# A nanobody against a cupin barrel, one change at a time

The starting design is a nanobody set against a Cupin 2 conserved barrel domain protein, which it meets with its framework, CDR2 and CDR3.

Target sequence: MTDTDQLATRTERRRLDDLEETPHAHVFDGEPRTVRLELAAGEGVPAHRHPERTIVCHVLKGTLEIRLGDEEYVLEAGELLKFDGRQEIAPEARTDATALLVLAPRADD

Starting nanobody: QVQLQESGGGLVQAGGSLRLSCAASGSTVSVSSITWYRQAPGKQREWVATMWPGGTKKYASSVEGRFTLSRDNAKNTVYLQMNSLKPEDTAVYYCNLWEPLDEYWGQGTQVTVSS

A model of the two together, with the target as the first chain:
Amino acid sequence: MTDTDQLATRTERRRLDDLEETPHAHVFDGEPRTVRLELAAGEGVPAHRHPERTIVCHVLKGTLEIRLGDEEYVLEAGELLKFDGRQEIAPEARTDATALLVLAPRADD
Amino acid sequence: QVQLQESGGGLVQAGGSLRLSCAASGSTVSVSSITWYRQAPGKQREWVATMWPGGTKKYASSVEGRFTLSRDNAKNTVYLQMNSLKPEDTAVYYCNLWEPLDEYWGQGTQVTVSS
Repeated sequence: MTDTDQLATRTERRRLDDLEETPHAHVFDGEPRTVRLELAAGEGVPAHRHPERTIVCHVLKGTLEIRLGDEEYVLEAGELLKFDGRQEIAPEARTDATALLVLAPRADD
Repeated sequence: QVQLQESGGGLVQAGGSLRLSCAASGSTVSVSSITWYRQAPGKQREWVATMWPGGTKKYASSVEGRFTLSRDNAKNTVYLQMNSLKPEDTAVYYCNLWEPLDEYWGQGTQVTVSS
């Protein structure tokens, strides 16, 4: 074991379809925080914030509406949205929807 | 600082019931996602159930119909009512608070189900 081996974190691999946890599934341990979000049509998450995070949302299946403060974004499968966690965030599925969320520590401007 | 304290574990006969509590300080359970996980010796940690801020409740297939989440906002506490317990439910149960700010874990409470 070398000094560089002790510094590297373990490589992790996951298949999203194998995760049972819902509506939020932890895909990996630790940072970067990676979550599979599954919502049935009409389900949503109440308005909330992640003030220390920048979020990337990648819609994998279905249609997901994300309210960010006073703005609304409708995302179809294949679309990505990057947004600041300091604003109010309220996702709602228009159809059964699956999204991958990466909640990274906020980088300074 | 957010702190979580689990309680209510113990030894129980198969078919019995226990109620676990997760009391939070430094955060508000009504605006957080609270998740229960369990870990048996030699096994990976397993998701059990999640309550969202809006009250939506989701359960792992292995516990659905037997376990029930509830919340007492005045006590800032989430409960896991575990009924019809089986020996395979034996584990340390952890609560996890999914922030508004970050993710936090309790220390765990042991549940042992004898046959």

Residues are numbered sequentially along each chain, not by an antibody scheme. The structures and the effects of every change are inferred from computational predictions, not measured.

The nanobody's framework residues Tyr37, Trp47 and Ser61 hold the target's loop from Glu20 to Thr22. In CDR2, Trp52 and Pro53 rest on target Pro23 and Pro46, respectively. CDR3 reaches the target's strands, where Trp98 lies against His26 and Val35, Glu103 hydrogen-bonds to His26, and Asp102 forms a salt bridge with Arg33.

## Ser33Phe

Ser33Phe greatly improves predicted affinity over the starting design. In CDR1, the serine makes no consistent contact, whereas phenylalanine reaches target Pro23, His24 and Val45. Covering this largely nonpolar patch with a ring probably outweighs the loss of binder Lys58's contact with target Thr22. This variant becomes the current lead.

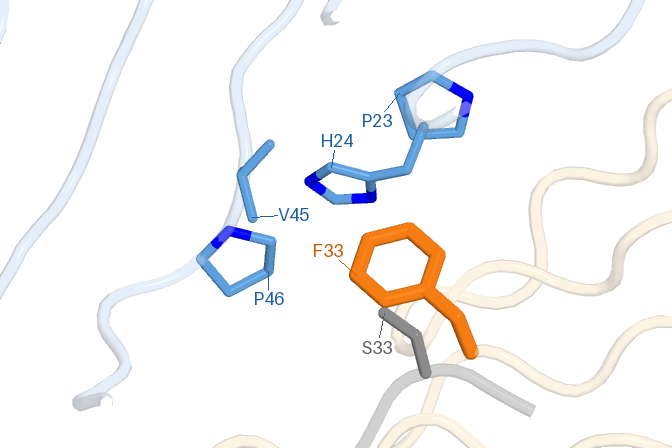
Ser33Phe beside target Pro23, His24, Val45 and Pro46, with the old side chain in gray, the new one in orange and target residues in blue. In every panel, a dashed line is a polar contact in that particular model; the description keeps to bonds found in a majority of the models.

## Thr35Ser

Once Thr35Ser is in the sequence, predicted affinity is lower than the current lead's. The threonine only grazes target Glu21, and serine loses even that. Salt bridges from binder Arg45 to target Asp29 and binder Glu103 to target Arg33 also disappear, so threonine's methyl group may help position its surroundings. Thr35 stays.

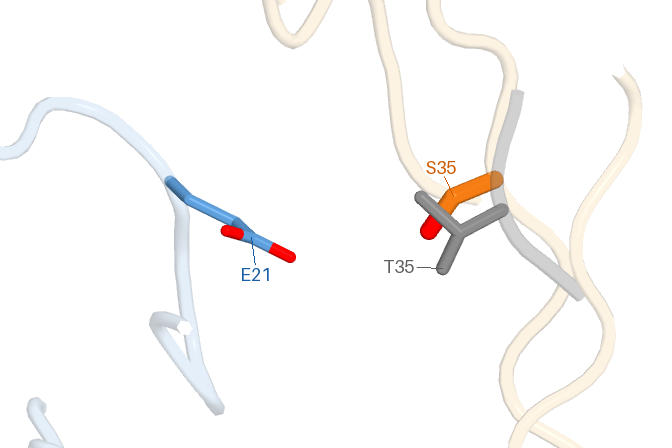
Thr35Ser next to target Glu21.

## Pro100Gly

The prediction classes Pro100Gly as affinity-enhancing. In CDR3, proline sits against target His48, while glycine just brushes His24, Val45, His48 and His50. Elsewhere, binder Trp47, Thr50 and Trp52 gain contacts with target Thr22, though salt bridges to target Asp29 and Glu43 are lost. A smaller, more flexible residue may let the nanobody settle differently. Gly100 joins the current lead.

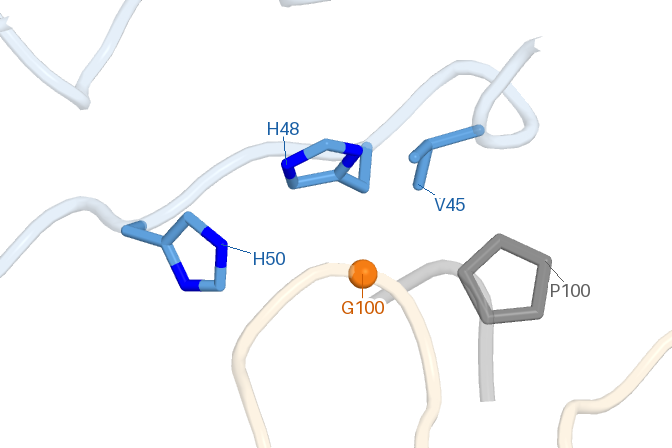
Pro100Gly near target Val45, His48 and His50, with the old binder laid onto the new pose.

## Asp102Trp

Set against the current lead, Asp102Trp comes out about even in predicted affinity. Both side chains lean on target His50, but the aspartate's hydrogen bond to it gives way to one with the backbone of target Arg49. Binder Leu101 gains target His48 and loses a bond to Arg33. The trades appear to cancel, and Asp102 stays.

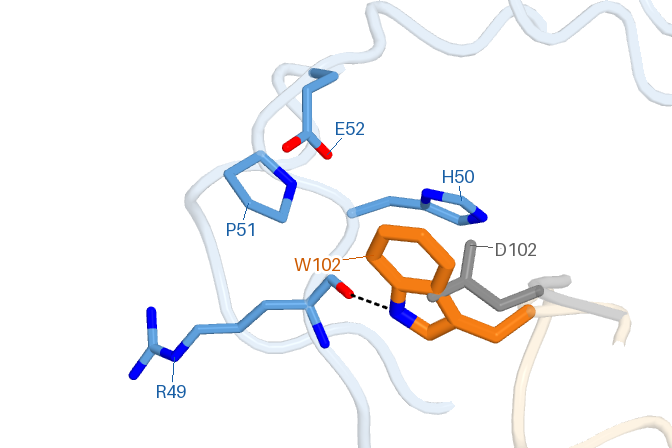
Asp102Trp alongside target Arg49, His50, Pro51 and Glu52.

## Phe33His

Phe33His is expected to make the nanobody bind worse. Histidine meets the same target residues, Pro23 and His24, so the contacts alone do not explain the drop. Its smaller, more polar ring may cover the patch less well.

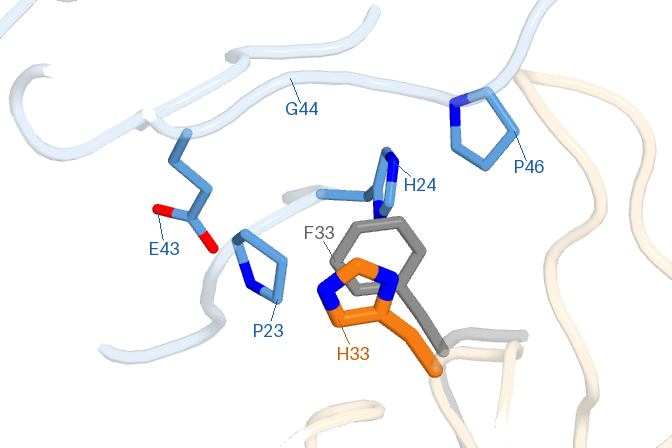
Phe33His with target Pro23, His24 and Pro46.

## Trp98Asn

Trp98Asn weakens modelled affinity. Tryptophan spans target His24, His26 and Val35, while asparagine holds no lasting contact. Binder Trp47 and Thr50 also let go of target Thr22, which suggests that the broad indole ring steadies the wider interface.

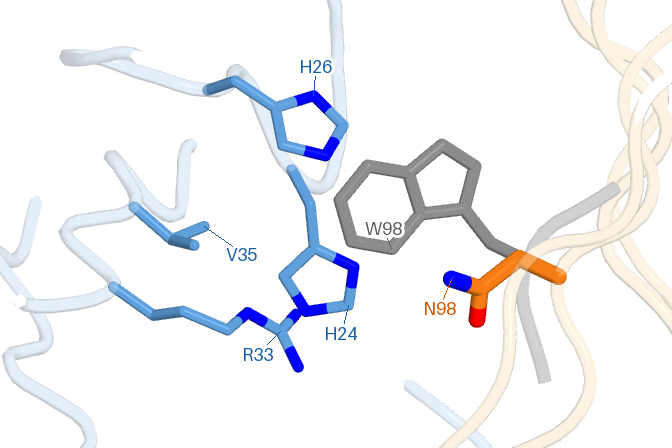
Trp98Asn facing target His24, His26, Arg33 and Val35.

## Gly100Val

With Gly100Val in place, predicted affinity is much lower. Valine touches more than glycine does, nestling against target Val45, Ala47, His48 and Ile89 and making a backbone hydrogen bond to His24. These gains do not account for the result. A branched side chain may crowd the site or restrict the CDR3 backbone.

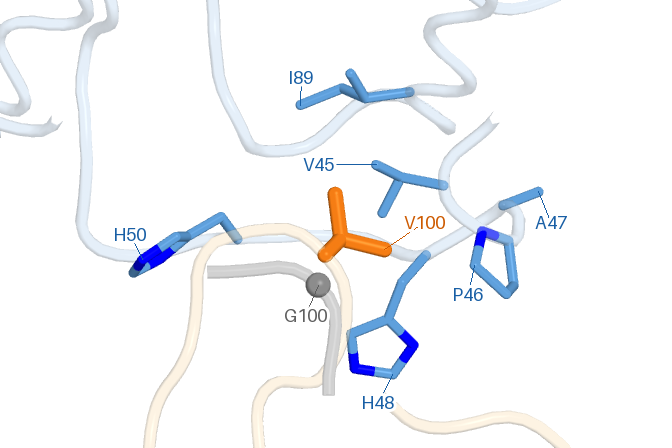
Gly100Val among target Val45, Ala47, His48 and Ile89.

## Gly100Asn

Gly100Asn is computed to be strongly affinity-reducing. Asparagine presses on target His48, while binder Leu101 loses the target's own Leu101 and binder Asp102 loses its hydrogen bond to target His50. A polar side chain seems no easier to accommodate here than a greasy one.

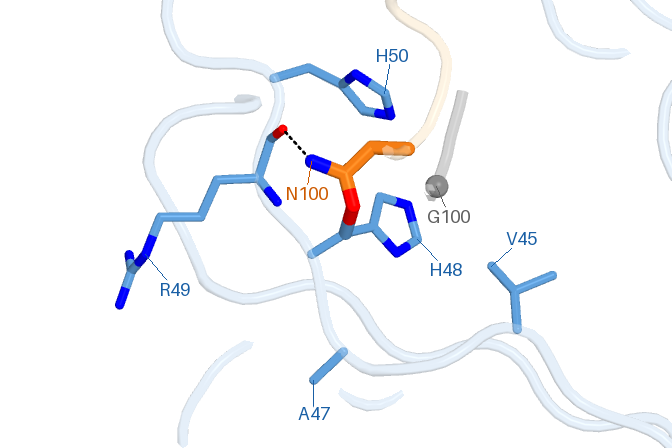
Gly100Asn near target Val45, His48 and His50.

## Phe33Arg

In predicted affinity, Phe33Arg falls far behind the current lead. The variant has no reliable modelled arrangement, so its contacts cannot be read. A long, charged chain is plausibly a poor substitute for a ring on target Pro23 and His24.

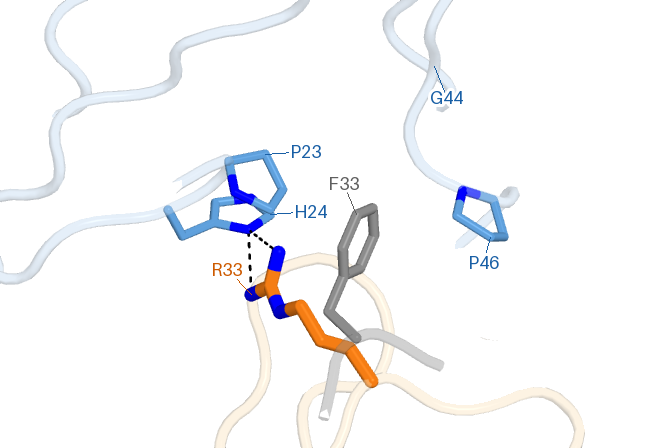
Phe33Arg near target Pro23, His24 and Pro46.

## Phe33Ile

Phe33Ile should make the nanobody bind less well, according to the prediction. Isoleucine keeps target Pro23 and reaches Val45 and Pro46, but gives up His24. Hydrophobicity alone seems insufficient without a flat aromatic face.

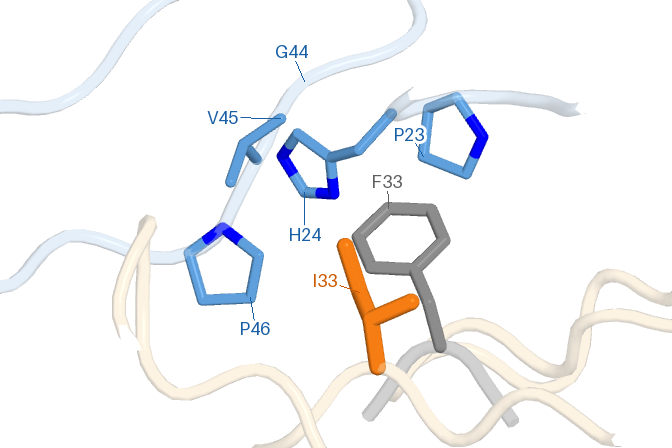
Phe33Ile beside target Pro23, His24, Val45 and Pro46.

## Phe33Tyr

Phe33Tyr leaves predicted affinity about as it is. Tyrosine preserves the ring contacts with target Pro23 and His24 and adds a hydrogen bond to Glu43, while binder Trp98 loses target His26. The shared six-membered ring appears to be what matters, and Phe33 stays.

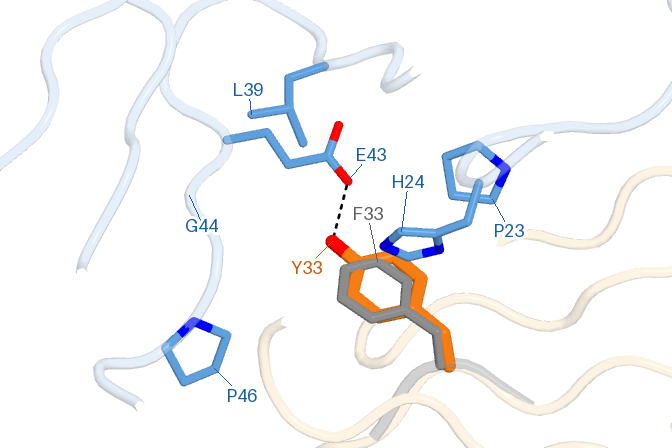
Phe33Tyr with target Pro23, His24 and Glu43.

## Glu99Ile

After Glu99Ile, expected affinity is essentially unchanged. Both glutamate and isoleucine merely skim target His50, which is probably why trading a charge for a hydrophobic group matters so little. The current lead keeps Glu99.

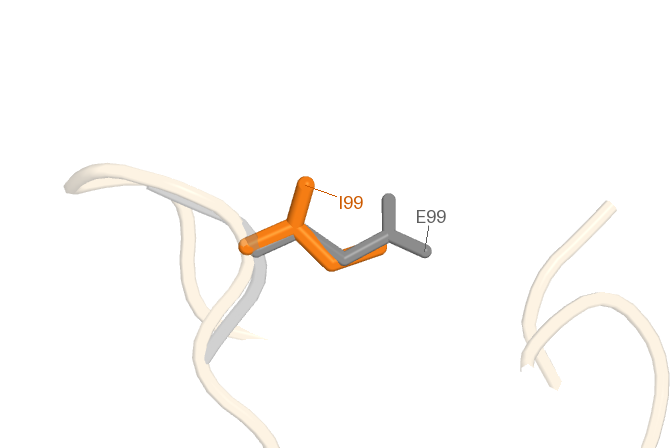
Glu99Ile, with no target residue close enough to be drawn.

## Phe33Ser

Phe33Ser, a return to the starting residue, is predicted to reduce affinity sharply. Serine hardly reaches target Pro23 and His24, where phenylalanine lies snugly. The ring appears to remain important with Gly100 in place.

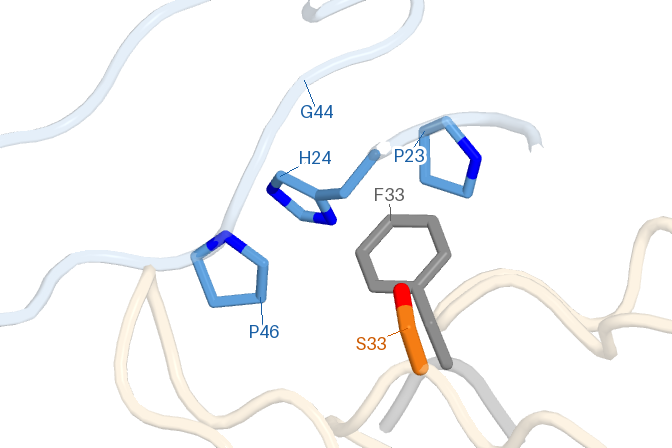
Phe33Ser opposite target Pro23 and His24.

## Trp98Val

The modelled affinity of Trp98Val comes out well behind the current lead's. Valine keeps none of tryptophan's hold on target His24, His26 and Val35, and binder Trp47 and Thr50 again release target Thr22. Since polar and nonpolar replacements both lose ground, the site likely needs the indole's size and shape.

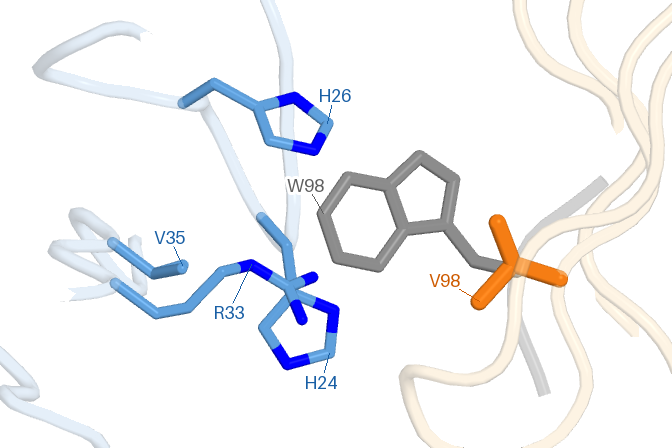
Trp98Val facing target His24, His26, Arg33 and Val35.

## Gly100Lys

Gly100Lys is predicted to make binding much worse. No trustworthy placement emerges for this variant. Where glycine only skirts target His24, Val45, His48 and His50, there may be no comfortable home for a long, charged side chain.

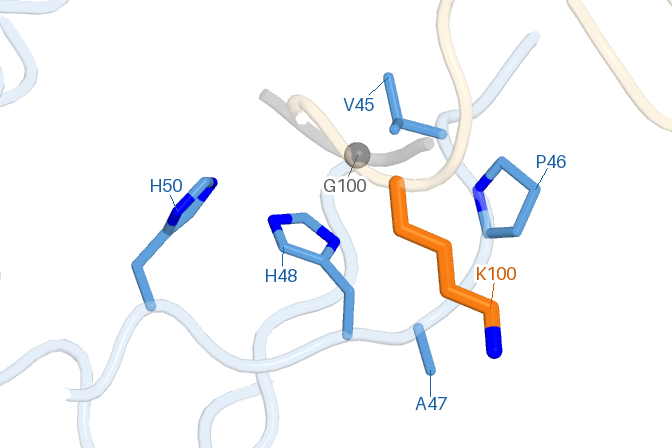
Gly100Lys near target Val45, His48 and His50.

## Trp52Tyr

Trp52Tyr improves predicted affinity. In CDR2, tryptophan touches target Thr22 and Pro23 and hydrogen-bonds to Glu43. Tyrosine keeps Pro23, drops Thr22 and lies against Glu43 without that bond. The contacts offer no clear reason for the gain, though the smaller ring may fit better between these target loops. Tyr52 is carried into the current lead.

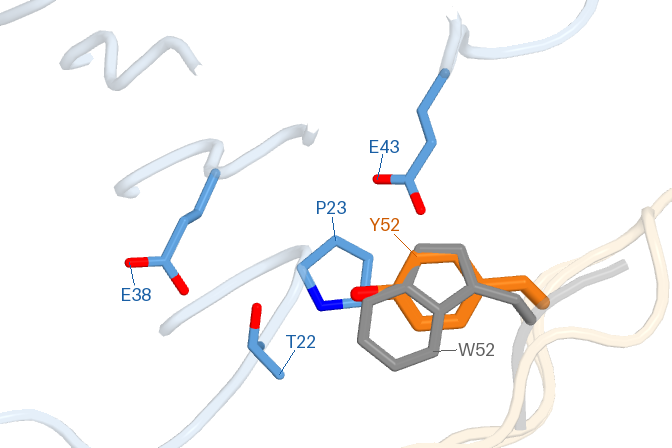
Trp52Tyr beside target Thr22, Pro23, Glu38 and Glu43.

## Ser32Ala

With Ser32Ala in the sequence, computed affinity is about the same. Neither residue engages the target consistently at this CDR1 position, so removing the hydroxyl apparently costs little. Ser32 stays.

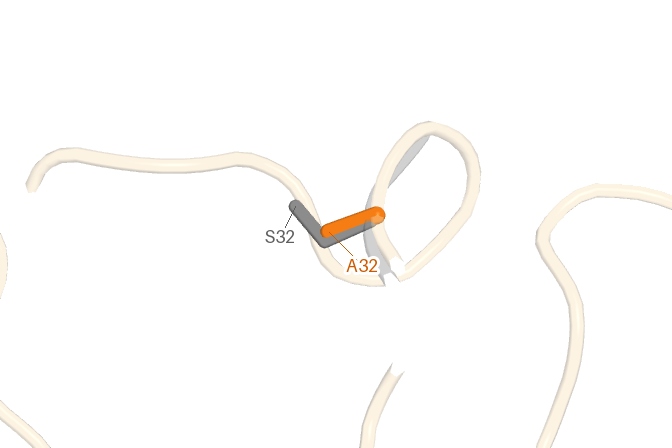
Ser32Ala, with no target residue near enough to be shown.

## The final design

The best design is Ser33Phe + Pro100Gly + Trp52Tyr. Its interface is confidently modelled, and it is predicted to bind far better than the starting nanobody.

Final nanobody: QVQLQESGGGLVQAGGSLRLSCAASGSTVSVSFITWYRQAPGKQREWVATMYPGGTKKYASSVEGRFTLSRDNAKNTVYLQMNSLKPEDTAVYYCNLWEGLDEYWGQGTQVTVSS

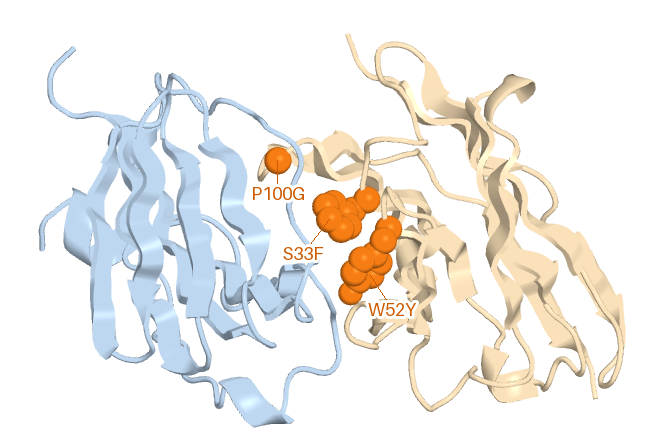
The final complex, with the target in pale blue, the binder in pale orange and the side chains that differ from the start as orange spheres.

## What this target wants from a binder

The predictions favor aromatic rings over the target's surface from Pro23 to His26. Binder position 33 does best with phenylalanine or tyrosine on target Pro23 and His24. Position 98 prefers tryptophan across target His24, His26 and Val35, and position 52 prefers tyrosine to tryptophan against target Pro23 and Glu43. At position 100, glycine beats every alternative tried, even one that makes more contacts.

Around this core, binder Tyr37, Trp47, Thr50 and Ser61 hold the target's loop from Glu20 to Pro23. Binder Leu101 meets target His50, Leu101 and Leu103, and binder Glu103 pairs with target His26 and Arg33. These supports appear in the model but are untested by substitution. Positions 32, 99 and 102 each tolerate the one replacement tried.

The predictions argue against small, charged or aliphatic residues at position 33, and against histidine there too. They also disfavor shrinking Trp98, trimming Thr35 to serine and adding a side chain at position 100.